The starting design was a 76-residue, three-helix minibinder directed at RclR, the RCS-specific HTH-type transcriptional activator. All structures and binding outcomes described here came from computational prediction, not from measurement.

Target sequence: MSDALKAVMHGFFAQRDHTDGIHETALPDLALMRSTTSGMPNHVLYRPALCFVVQGAKQVMLGEDVLHYRENQALVVNVEMPGIGRVTRASAREPYMAIHLAFDMGLLREAQAMVPAPAKRQPERATGMFVDTFDDALVDCMLRLVRLLDTPAHIPALYPLLAREIFYRMLTGPTGAWVGAMVLPDTHTQRIAEAIHQLRTDFTRAVRVEDLAAVAGMSPSSFHQHFKAVTSVSPLQFQKNLRLLEARRLMVTEDAAVASAAYRVGYESASQFSREYTRMFGAAPKRDAEVLREAFRRDGTALLV

Starting design: SSERLREYVEERIENLEEDAEDYRRRAESGDPETRRTARIYLEQVLLRLAYLRRLADSDGDIDRDALRRLYINYII

A model of the two together, with the target as the first chain:
């Protein structure tokens, strides 16, 4: 079964000249990844999805915690959050290969409604990101998902059925309580997700913990504690990471000038922006953007969030 | 172009070397939490240095595809 999945993944990438990177597919929620090299740690904005490893290994660093995941495991992301990702095992002969499926919250809620009552309990400890080991049934689902790309006309009819099977099996599996917390009412995960949505919608204005706590339905001290438990960072650090990642995207993909990008993401001082940008990304904004534009001009926008 | 890429990589290396020195000092702190945190971040800095130094050690021009490959691995 794992050999069949590797074979269909190789077949997909052969049609793309074995190009390394993130490959969008005819299924909007689905992307496939290939890398022939292990990588240095890079800042990433993670969004709710699963990333299933077909071959190789990867890690994510969240604050001081490190999650490792490898062949037949999936990183599951419950809320939008920054992290530091690194492919740890890959070679030209055995490339890293992965399946990235964004969660359709409607289909996830439908699957949750079918789960027996004991499995609907929210977990005592919320987390924004975790690793799940897929059993043979879920690996078979991954195989059928990739095979569906061979018949794109069938996707509208068949993908919703396959997605509900995938989500149901995850919800009834060992990490099902964490998966369910994304869509069950009044979980700490969902309350923090609402606060993150407000940060994302208007990340240009100053963070007020009291306002975010009110959105989450929590006291300020409870909010700060649960926000850090879910995202591994404080709300202030979270906003800084969002602003800097978005500013880089604006400069690289939209050719925004440095000062314009800084002000659009809420900095009042271009010099403060430049210092914080350099500390996070290791190079001054103008030079970083110029190099990244040149490096990714033909296909770089797909590689930057 | 190639000279600009080399300057970029060397700027990254120089800034990371400064960060590594800072984290090395913090790893010798009397405070156990400061030591633990510093060692975690030092490891990340040293990994970035290893990749960028290898890229800079190549003869001739910095390979644009090699630089691109360093960033491909940030996927979700």
């Amino acid at each position: 079964m794992s050999d069949a999945l590797k074979a269909v993944m190789h077949g997909f990438f052969a049609q793309r000249d074995h190009t390394d990177g993130i490959h969008e597919t005819a299924l909007p929620d689905l992307a496939l990844m290939r890398s022939t090299t292990s990588g240095m740690p890079n800042h990433v904005l993670y969004r709710p999805a699963l990333c299933f490893v077909v071959q190789g290994a990867k890690q994510v660093m969240l604050g001081e915690d490190v999650l490792h995941y490898r062949e037949n495991q999936a990183l599951v992301v419950n809320v939008e959050m920054p992290g530091i990702g690194r492919v740890t095992r890959a070679s030209a002969r055995e490339p890293y290969m992965a399946i990235h499926l964004a969660f359709d919250m409607g289909l996830l809620r439908e699957a949750q409604a079918m789960v027996p009552a004991p499995a609907k309990r929210q977990p005592e400890r919320a987390t924004g990101m975790f690793v799940d080991t897929f059993d043979d049934a879920l690996v078979d689902c991954m195989l059928r998902l990739v095979r569906l790309l061979d018949t794109p006309a069938h996707i509208p009819a068949l993908y919703p059925l396959l997605a509900r099977e995938i989500f149901y099996r995850m919800l009834t599996g060992p990490t099902g309580a964490w998966v369910g917390a994304m869509v069950l009412p009044d979980t700490h995960t969902q309350r923090i997700a609402e606060a993150i949505h407000q940060l994302r919608t208007d990340f240009t204005r100053a963070v007020r913990v009291e306002d975010l706590a009110a959105v989450a339905g929590m006291s300020p001290s409870s909010f700060h504690q649960h926000f850090k438990a879910v995202t591994s960072v404080s709300p202030l650090q979270f906003q800084k990471n969002l602003r800097l990642l978005e500013a880089r995207r604006l400069m690289v993909t939209e050719d925004a000038a440095v000062a314009s990008a800084a002000y659009r993401v809420g900095y009042e001082s271009a010099s403060q922006f430049s210092r914080e940008y350099t500390r996070m990304f290791g190079a001054a904004p103008k030079r970083d953007a110029e190099v990244l534009r040149e490096a990714f001009r033909r296909d770089g926008t797909a590689l930057l969030v | 172009s190639s000279e600009r890429l080399r300057e970029y990589v060397e700027e990254r290396i120089e800034n990371l070397e400064e960060d590594a020195e800072d984290y090395r000092r913090r790893a010798e702190s009397g405070d156990p939490e400061t030591r633990r945190t510093a060692r975690i971040y030092l490891e990340q800095v040293l990994l970035r240095l290893a990749y960028l130094r290898r890229l800079a050690d190549s003869d001739g021009d910095i390979d644009r595809d090699a630089l691109r490959r360093l960033y491909i691995n940030y996927i979700i």

Binder helix 1 lay along the target's 281–291 stretch, with Y8 hydrogen-bonded to target D288. Helix 2 crossed target M40, P41, M61 and E64. Helix 3 placed Y71 against target M40, L292 and F296, and its end reached target G21 and I22. Each mutant was built on, and compared with, the working design, meaning the best one up to that point. Substitutions always refer to the binder.

With Y74M+I76V applied, predicted binding was enhanced. Near the end of helix 3, M74 kept the tyrosine's contact with target N42 and also reached L304. The terminal V76 still met target H100, while adding C51 and a backbone hydrogen bond to K58. A flexible methionine and a smaller valine may have let the tail settle more closely, although their effects were not separated. Both were carried forward.

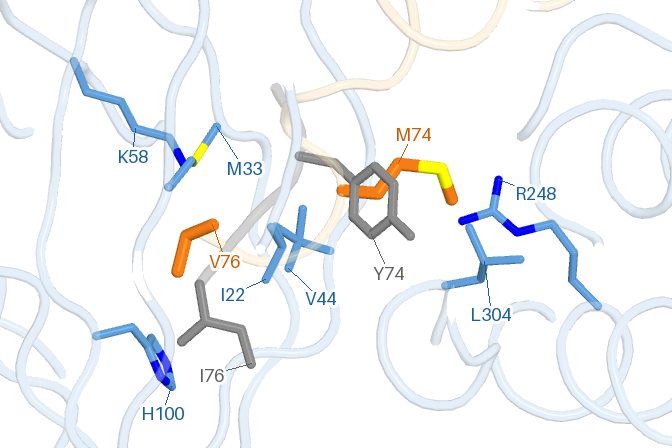
Y74M+I76V near target K58, H100 and L304, with old side chains in gray, new ones in orange and target residues in blue. Only one of the repeated predictions is pictured each time, with dashes for its possible hydrogen bonds; the text counts only contacts that most of the models share.

R12M+R69K+N73G was likely beneficial for binding relative to the working design. In helix 1, M12 stayed against target G282 but lost the arginine's hydrogen bond to the F281 backbone. In helix 3, K69 rested on target T37, which the arginine had only grazed. G73 gave up the asparagine's hydrogen bonds to the target backbone at M40 and V87, leaving only light contacts. These mostly lost interactions did not readily explain the gain. All three substitutions entered the working design.

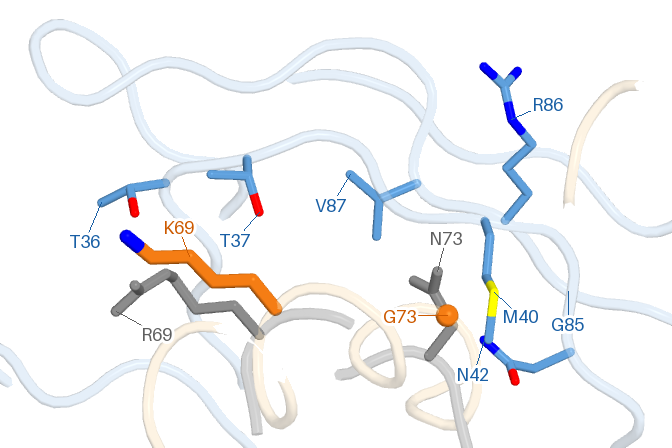
N73G and R69K beside target T37, M40, N42 and V87.

The modelled grip of the Y71E mutant loosened sharply, and it was discarded. The tyrosine had lain against target M40, L292 and F296, whereas glutamate kept only L292. It formed a salt bridge with target R248 but also sat near the like charge of D288, and binder Y51 lost its contacts with target S38 and G39. An ion pair apparently could not replace a large ring in this mostly hydrophobic site.

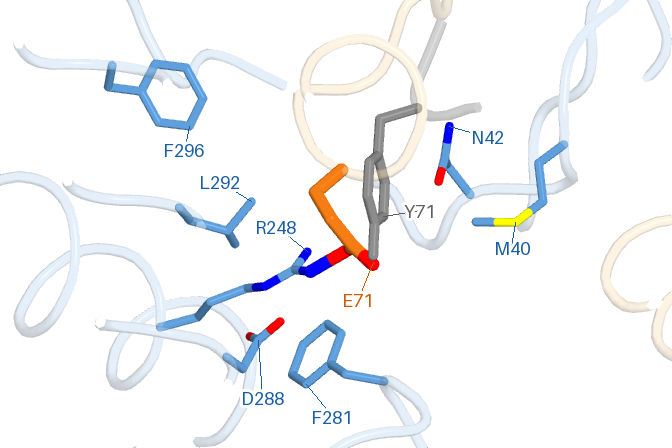
Y71E among target M40, R248, D288, L292 and F296.

Predicted binding after L5S remained comparable. The helix 1 leucine had touched target V291, while serine found no stable partner, and binder Y51 lost its hold on target S38. This suggested that the contact near the start of the helix contributed little. The working design kept L5.

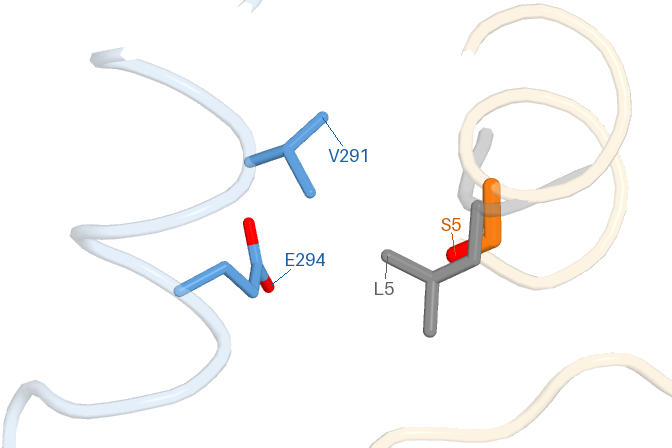
L5S near target V291 and E294.

For the binder carrying R48Q+K69E, computed association was strongly disfavored. Q48 in helix 2 still lay against target M40 and P41, and E69 against T37, although binder M12 lost target G282. The contacts explained little of so large a drop. The pair made the binder more negative, which may have suited a surface bearing target D288, E294 and D299 poorly, but neither substitution was tested alone. Both were dropped.

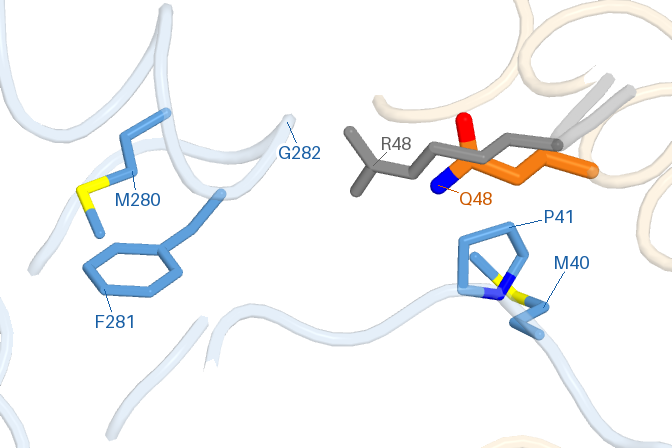
R48Q beside target M40, P41 and F281.

D19F improved predicted affinity over the working design and was adopted. The helix 1 aspartate had formed a salt bridge with target R279. Phenylalanine instead covered both T278 and R279, while binder Q44 gained target I84 and binder R48 hydrogen-bonded to the target M280 backbone. A ring lying along an arginine side chain can bury more surface than an exposed ion pair, which plausibly accounted for the gain.

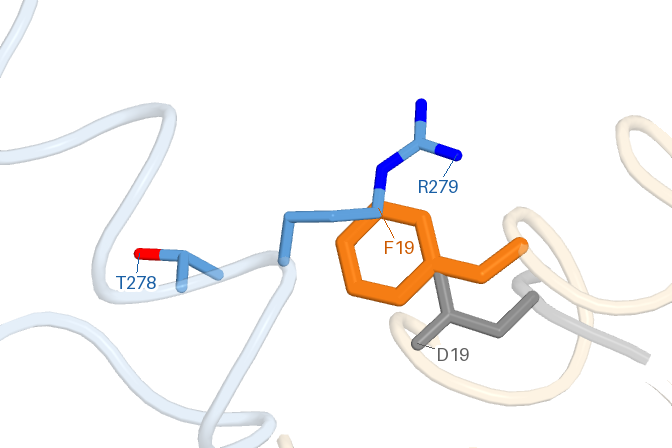
D19F against target T278 and R279.

With D22N+Y41F+I75Y applied, binding was predicted to be greatly reduced. In helix 1, N22 lost the aspartate's salt bridge to target R279. In helix 2, F41 picked up target M61 where the tyrosine had had no lasting contact. In helix 3, Y75 met target I22 in place of the isoleucine's G21 and F296, and binder R68 lost its salt bridge to target D299. Either the missing charge or the altered tail could have been responsible, and the mutant was set aside.

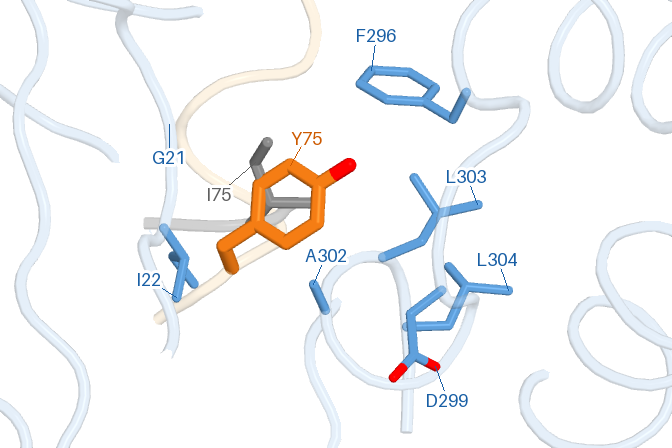
I75Y near target G21, I22 and F296.

L70A was likely neutral for binding. The helix 3 leucine had touched target M40 and shared a backbone hydrogen bond with it, whereas alanine bonded through its backbone to target N42. Binder I75 also lost target F296. The leucine side chain seemed dispensable, but without a gain the working design stayed unchanged.

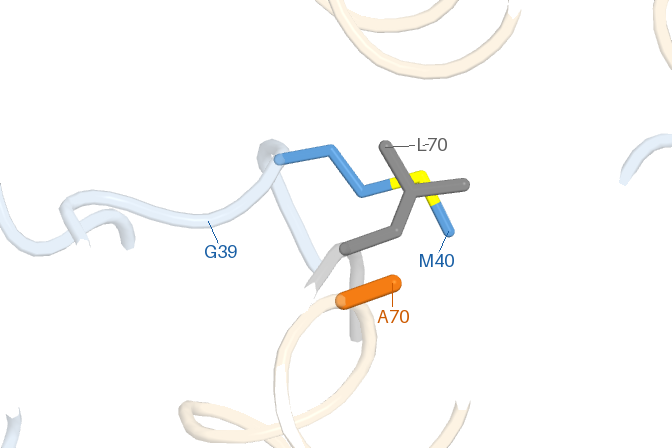
L70A beside target G39 and M40.

The modelled grip of the I40F+L47Q+L70A mutant tightened. In helix 2, the isoleucine had touched target E64, while F40 spread across M61, L62, G63 and I84, a largely nonpolar patch suited to a ring. Q47 kept target P41 and added a hydrogen bond to R86. A70 preserved the backbone bond to target M40, and binder M74 gained one to target L304. Since L70A alone had made little difference, the helix 2 changes were the likelier source of the benefit. All three were carried forward.

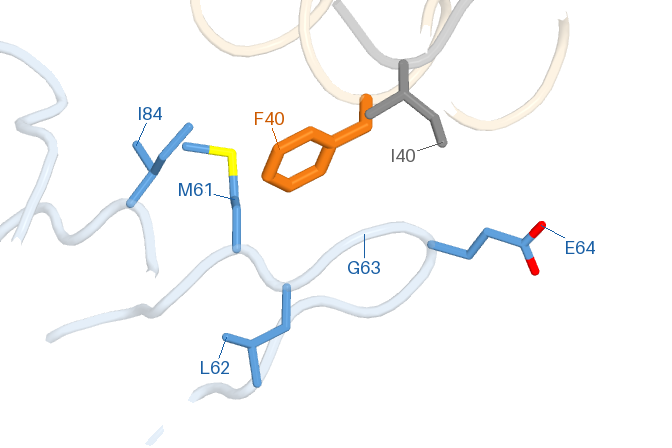
I40F beside target M61, L62, G63, E64 and I84.

Predicted binding after R64E+Y71S deteriorated markedly, and the pose shifted. In helix 3, the arginine had lain against target E294 and A295 and paired with D299. Its glutamate replacement paired with target R298 but approached the like charge of E294. S71 merely brushed target L292 and L303, vacating most of the tyrosine's site. The result agreed with Y71E, although the charge reversal may have contributed. Neither substitution was kept.

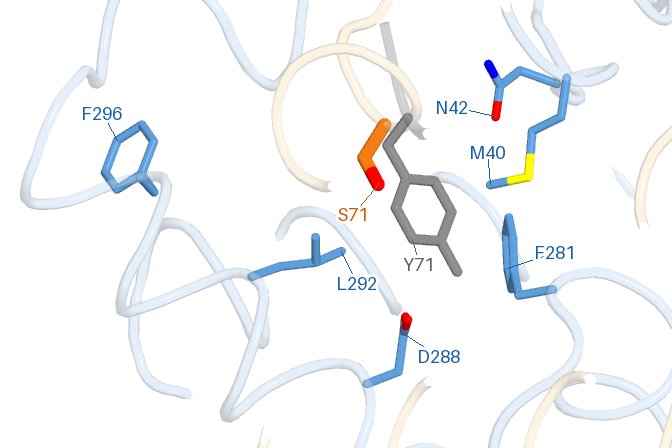
Y71S facing target M40, L292 and F296.

For the binder carrying A70H, computed association was heavily disfavored, so alanine remained. Histidine touched target M40 and hydrogen-bonded to its backbone and to N42, but the backbone-to-backbone bond with M40 disappeared. Further along, binder I72 lost target T37, and binder M74 lost target L292 and its bond to L304. Because leucine had been tolerated earlier, size alone was an unlikely cause; the rigid, polar ring may have displaced the tail.

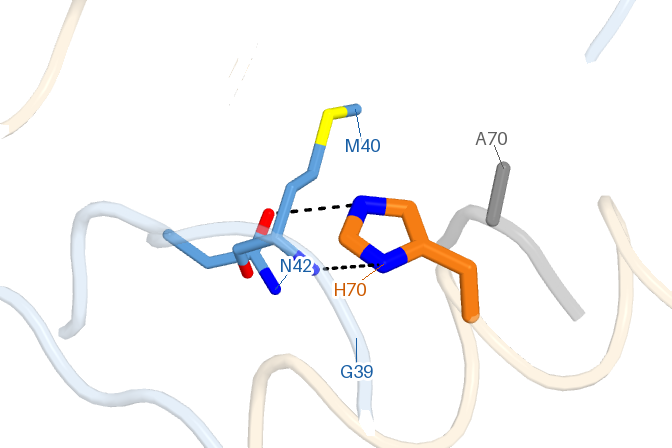
A70H beside target G39, M40 and N42.

R36K retained the predicted affinity of the working design. The helix 2 lysine still touched target E64 but no longer formed the arginine's salt bridge, suggesting that this ion pair mattered little. The substitution was not adopted.

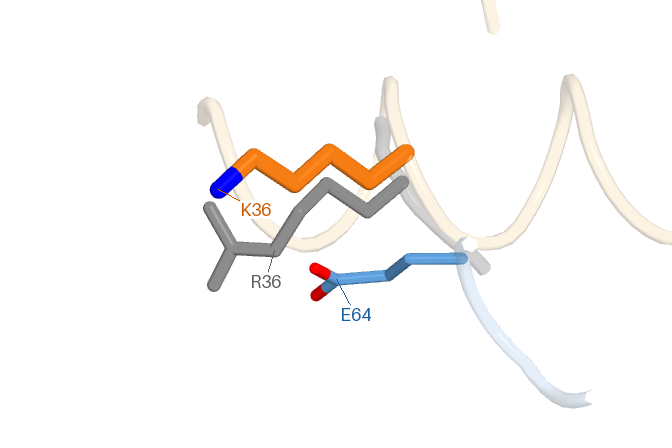
R36K next to target E64.

With D22N+I75M applied, binding was expected to be much reduced. N22 again lost the salt bridge to target R279, and binder Y23 lost that residue as well. The isoleucine had contacted target G21, F296, T301 and L303, with a backbone bond to I22. M75 instead lay against target G21, I22 and M33 and bonded through its backbone to K58. As before, positions 22 and 75 changed together, so the loss could not be assigned to either. The mutant was discarded.

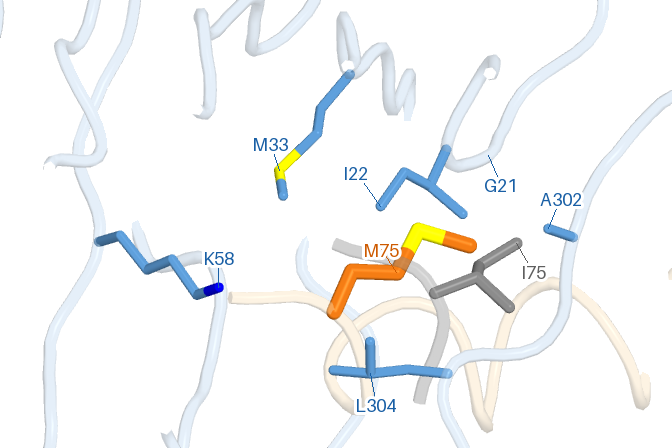
I75M near target G21, I22, M33 and K58, with the old binder superimposed on the new pose.

R36Y was likely neutral relative to the working design. Tyrosine left target E64 for G63 and K228 and hydrogen-bonded to the S232 backbone, while binder R39 took over the salt bridge to E64. Together with R36K, this suggested a permissive position. R36 was kept.

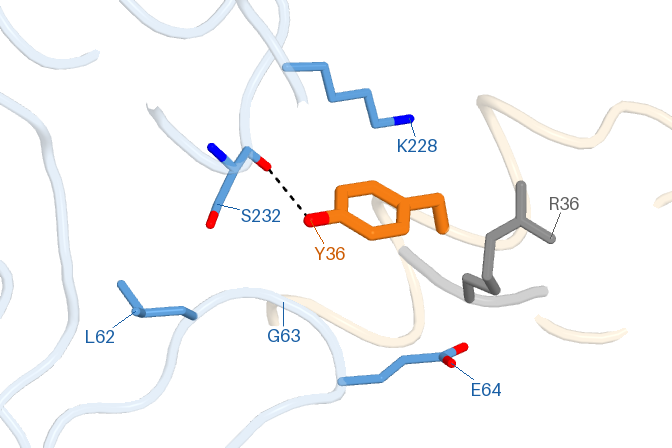
R36Y among target G63, E64, K228 and S232.

The modelled grip of the M12F+Y41H+Y71M mutant loosened considerably. F12 added target M40 and F281 to the methionine's G282 contact, and H41 lost the tyrosine's faint contacts with target H43 and Q237. M71 kept target L292 but lost M40 and F296, as glutamate had. Hydrophobicity without the ring may have been insufficient there, although the other substitutions could have contributed. None was retained.

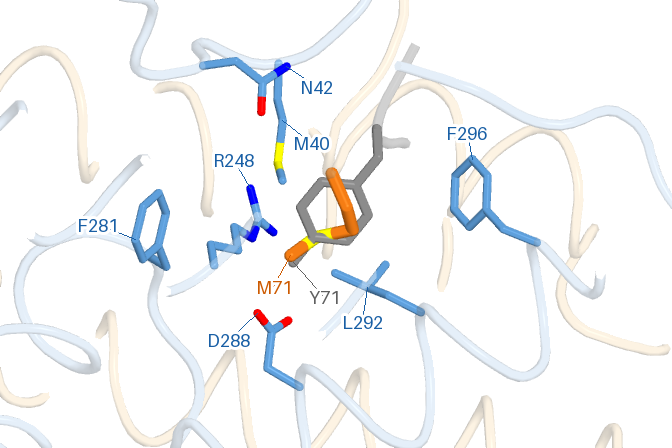
Y71M facing target M40, L292 and F296.

The best design overall came from the I40F+L47Q+L70A step and differed from the start by R12M+D19F+I40F+L47Q+R69K+L70A+N73G+Y74M+I76V. It was predicted to bind far better than the starting design, with a confidently modelled interface.

Final design: SSERLREYVEEMIENLEEFAEDYRRRAESGDPETRRTARFYLEQVLQRLAYLRRLADSDGDIDRDALRKAYIGMIV

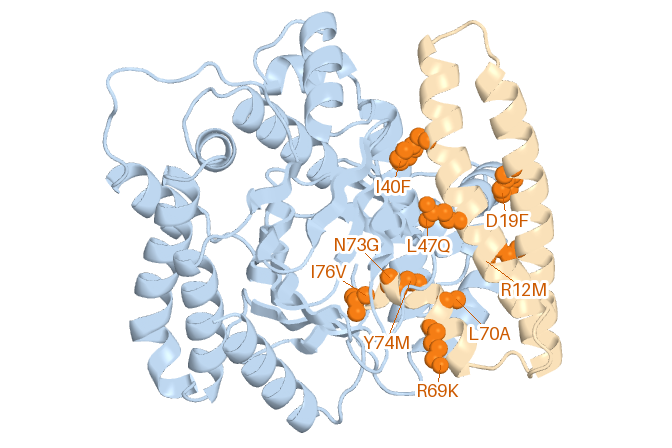
The final complex, with the target in pale blue, the binder in pale orange and side chains that differ from the start as orange spheres.

Overall, the predictions favored aromatic side chains at three binder positions: Y71 against target M40, L292 and F296; F19 over target T278 and R279; and F40 on the target M61–G63 and I84 patch. The first two were supported by single substitutions, while F40 arrived with Q47, a polar partner for target R86. Binder Y8 anchored helix 1 at target D288 in both the starting and final models but was never varied. The favored tail had alanine or leucine at 70, then G73, M74, I75 and V76, with backbone hydrogen bonds to target M40, N42, I22 and L304.

The predictions argued against glutamate at 71, and probably any loss of its ring, and against histidine at 70. On the weaker evidence of combined substitutions, they also favored keeping acidic D22 opposite target R279, branched I75, and the positive charges of R48, R64 and K69. Binder positions 5 and 36 tolerated the changes tried, with little predicted effect on binding.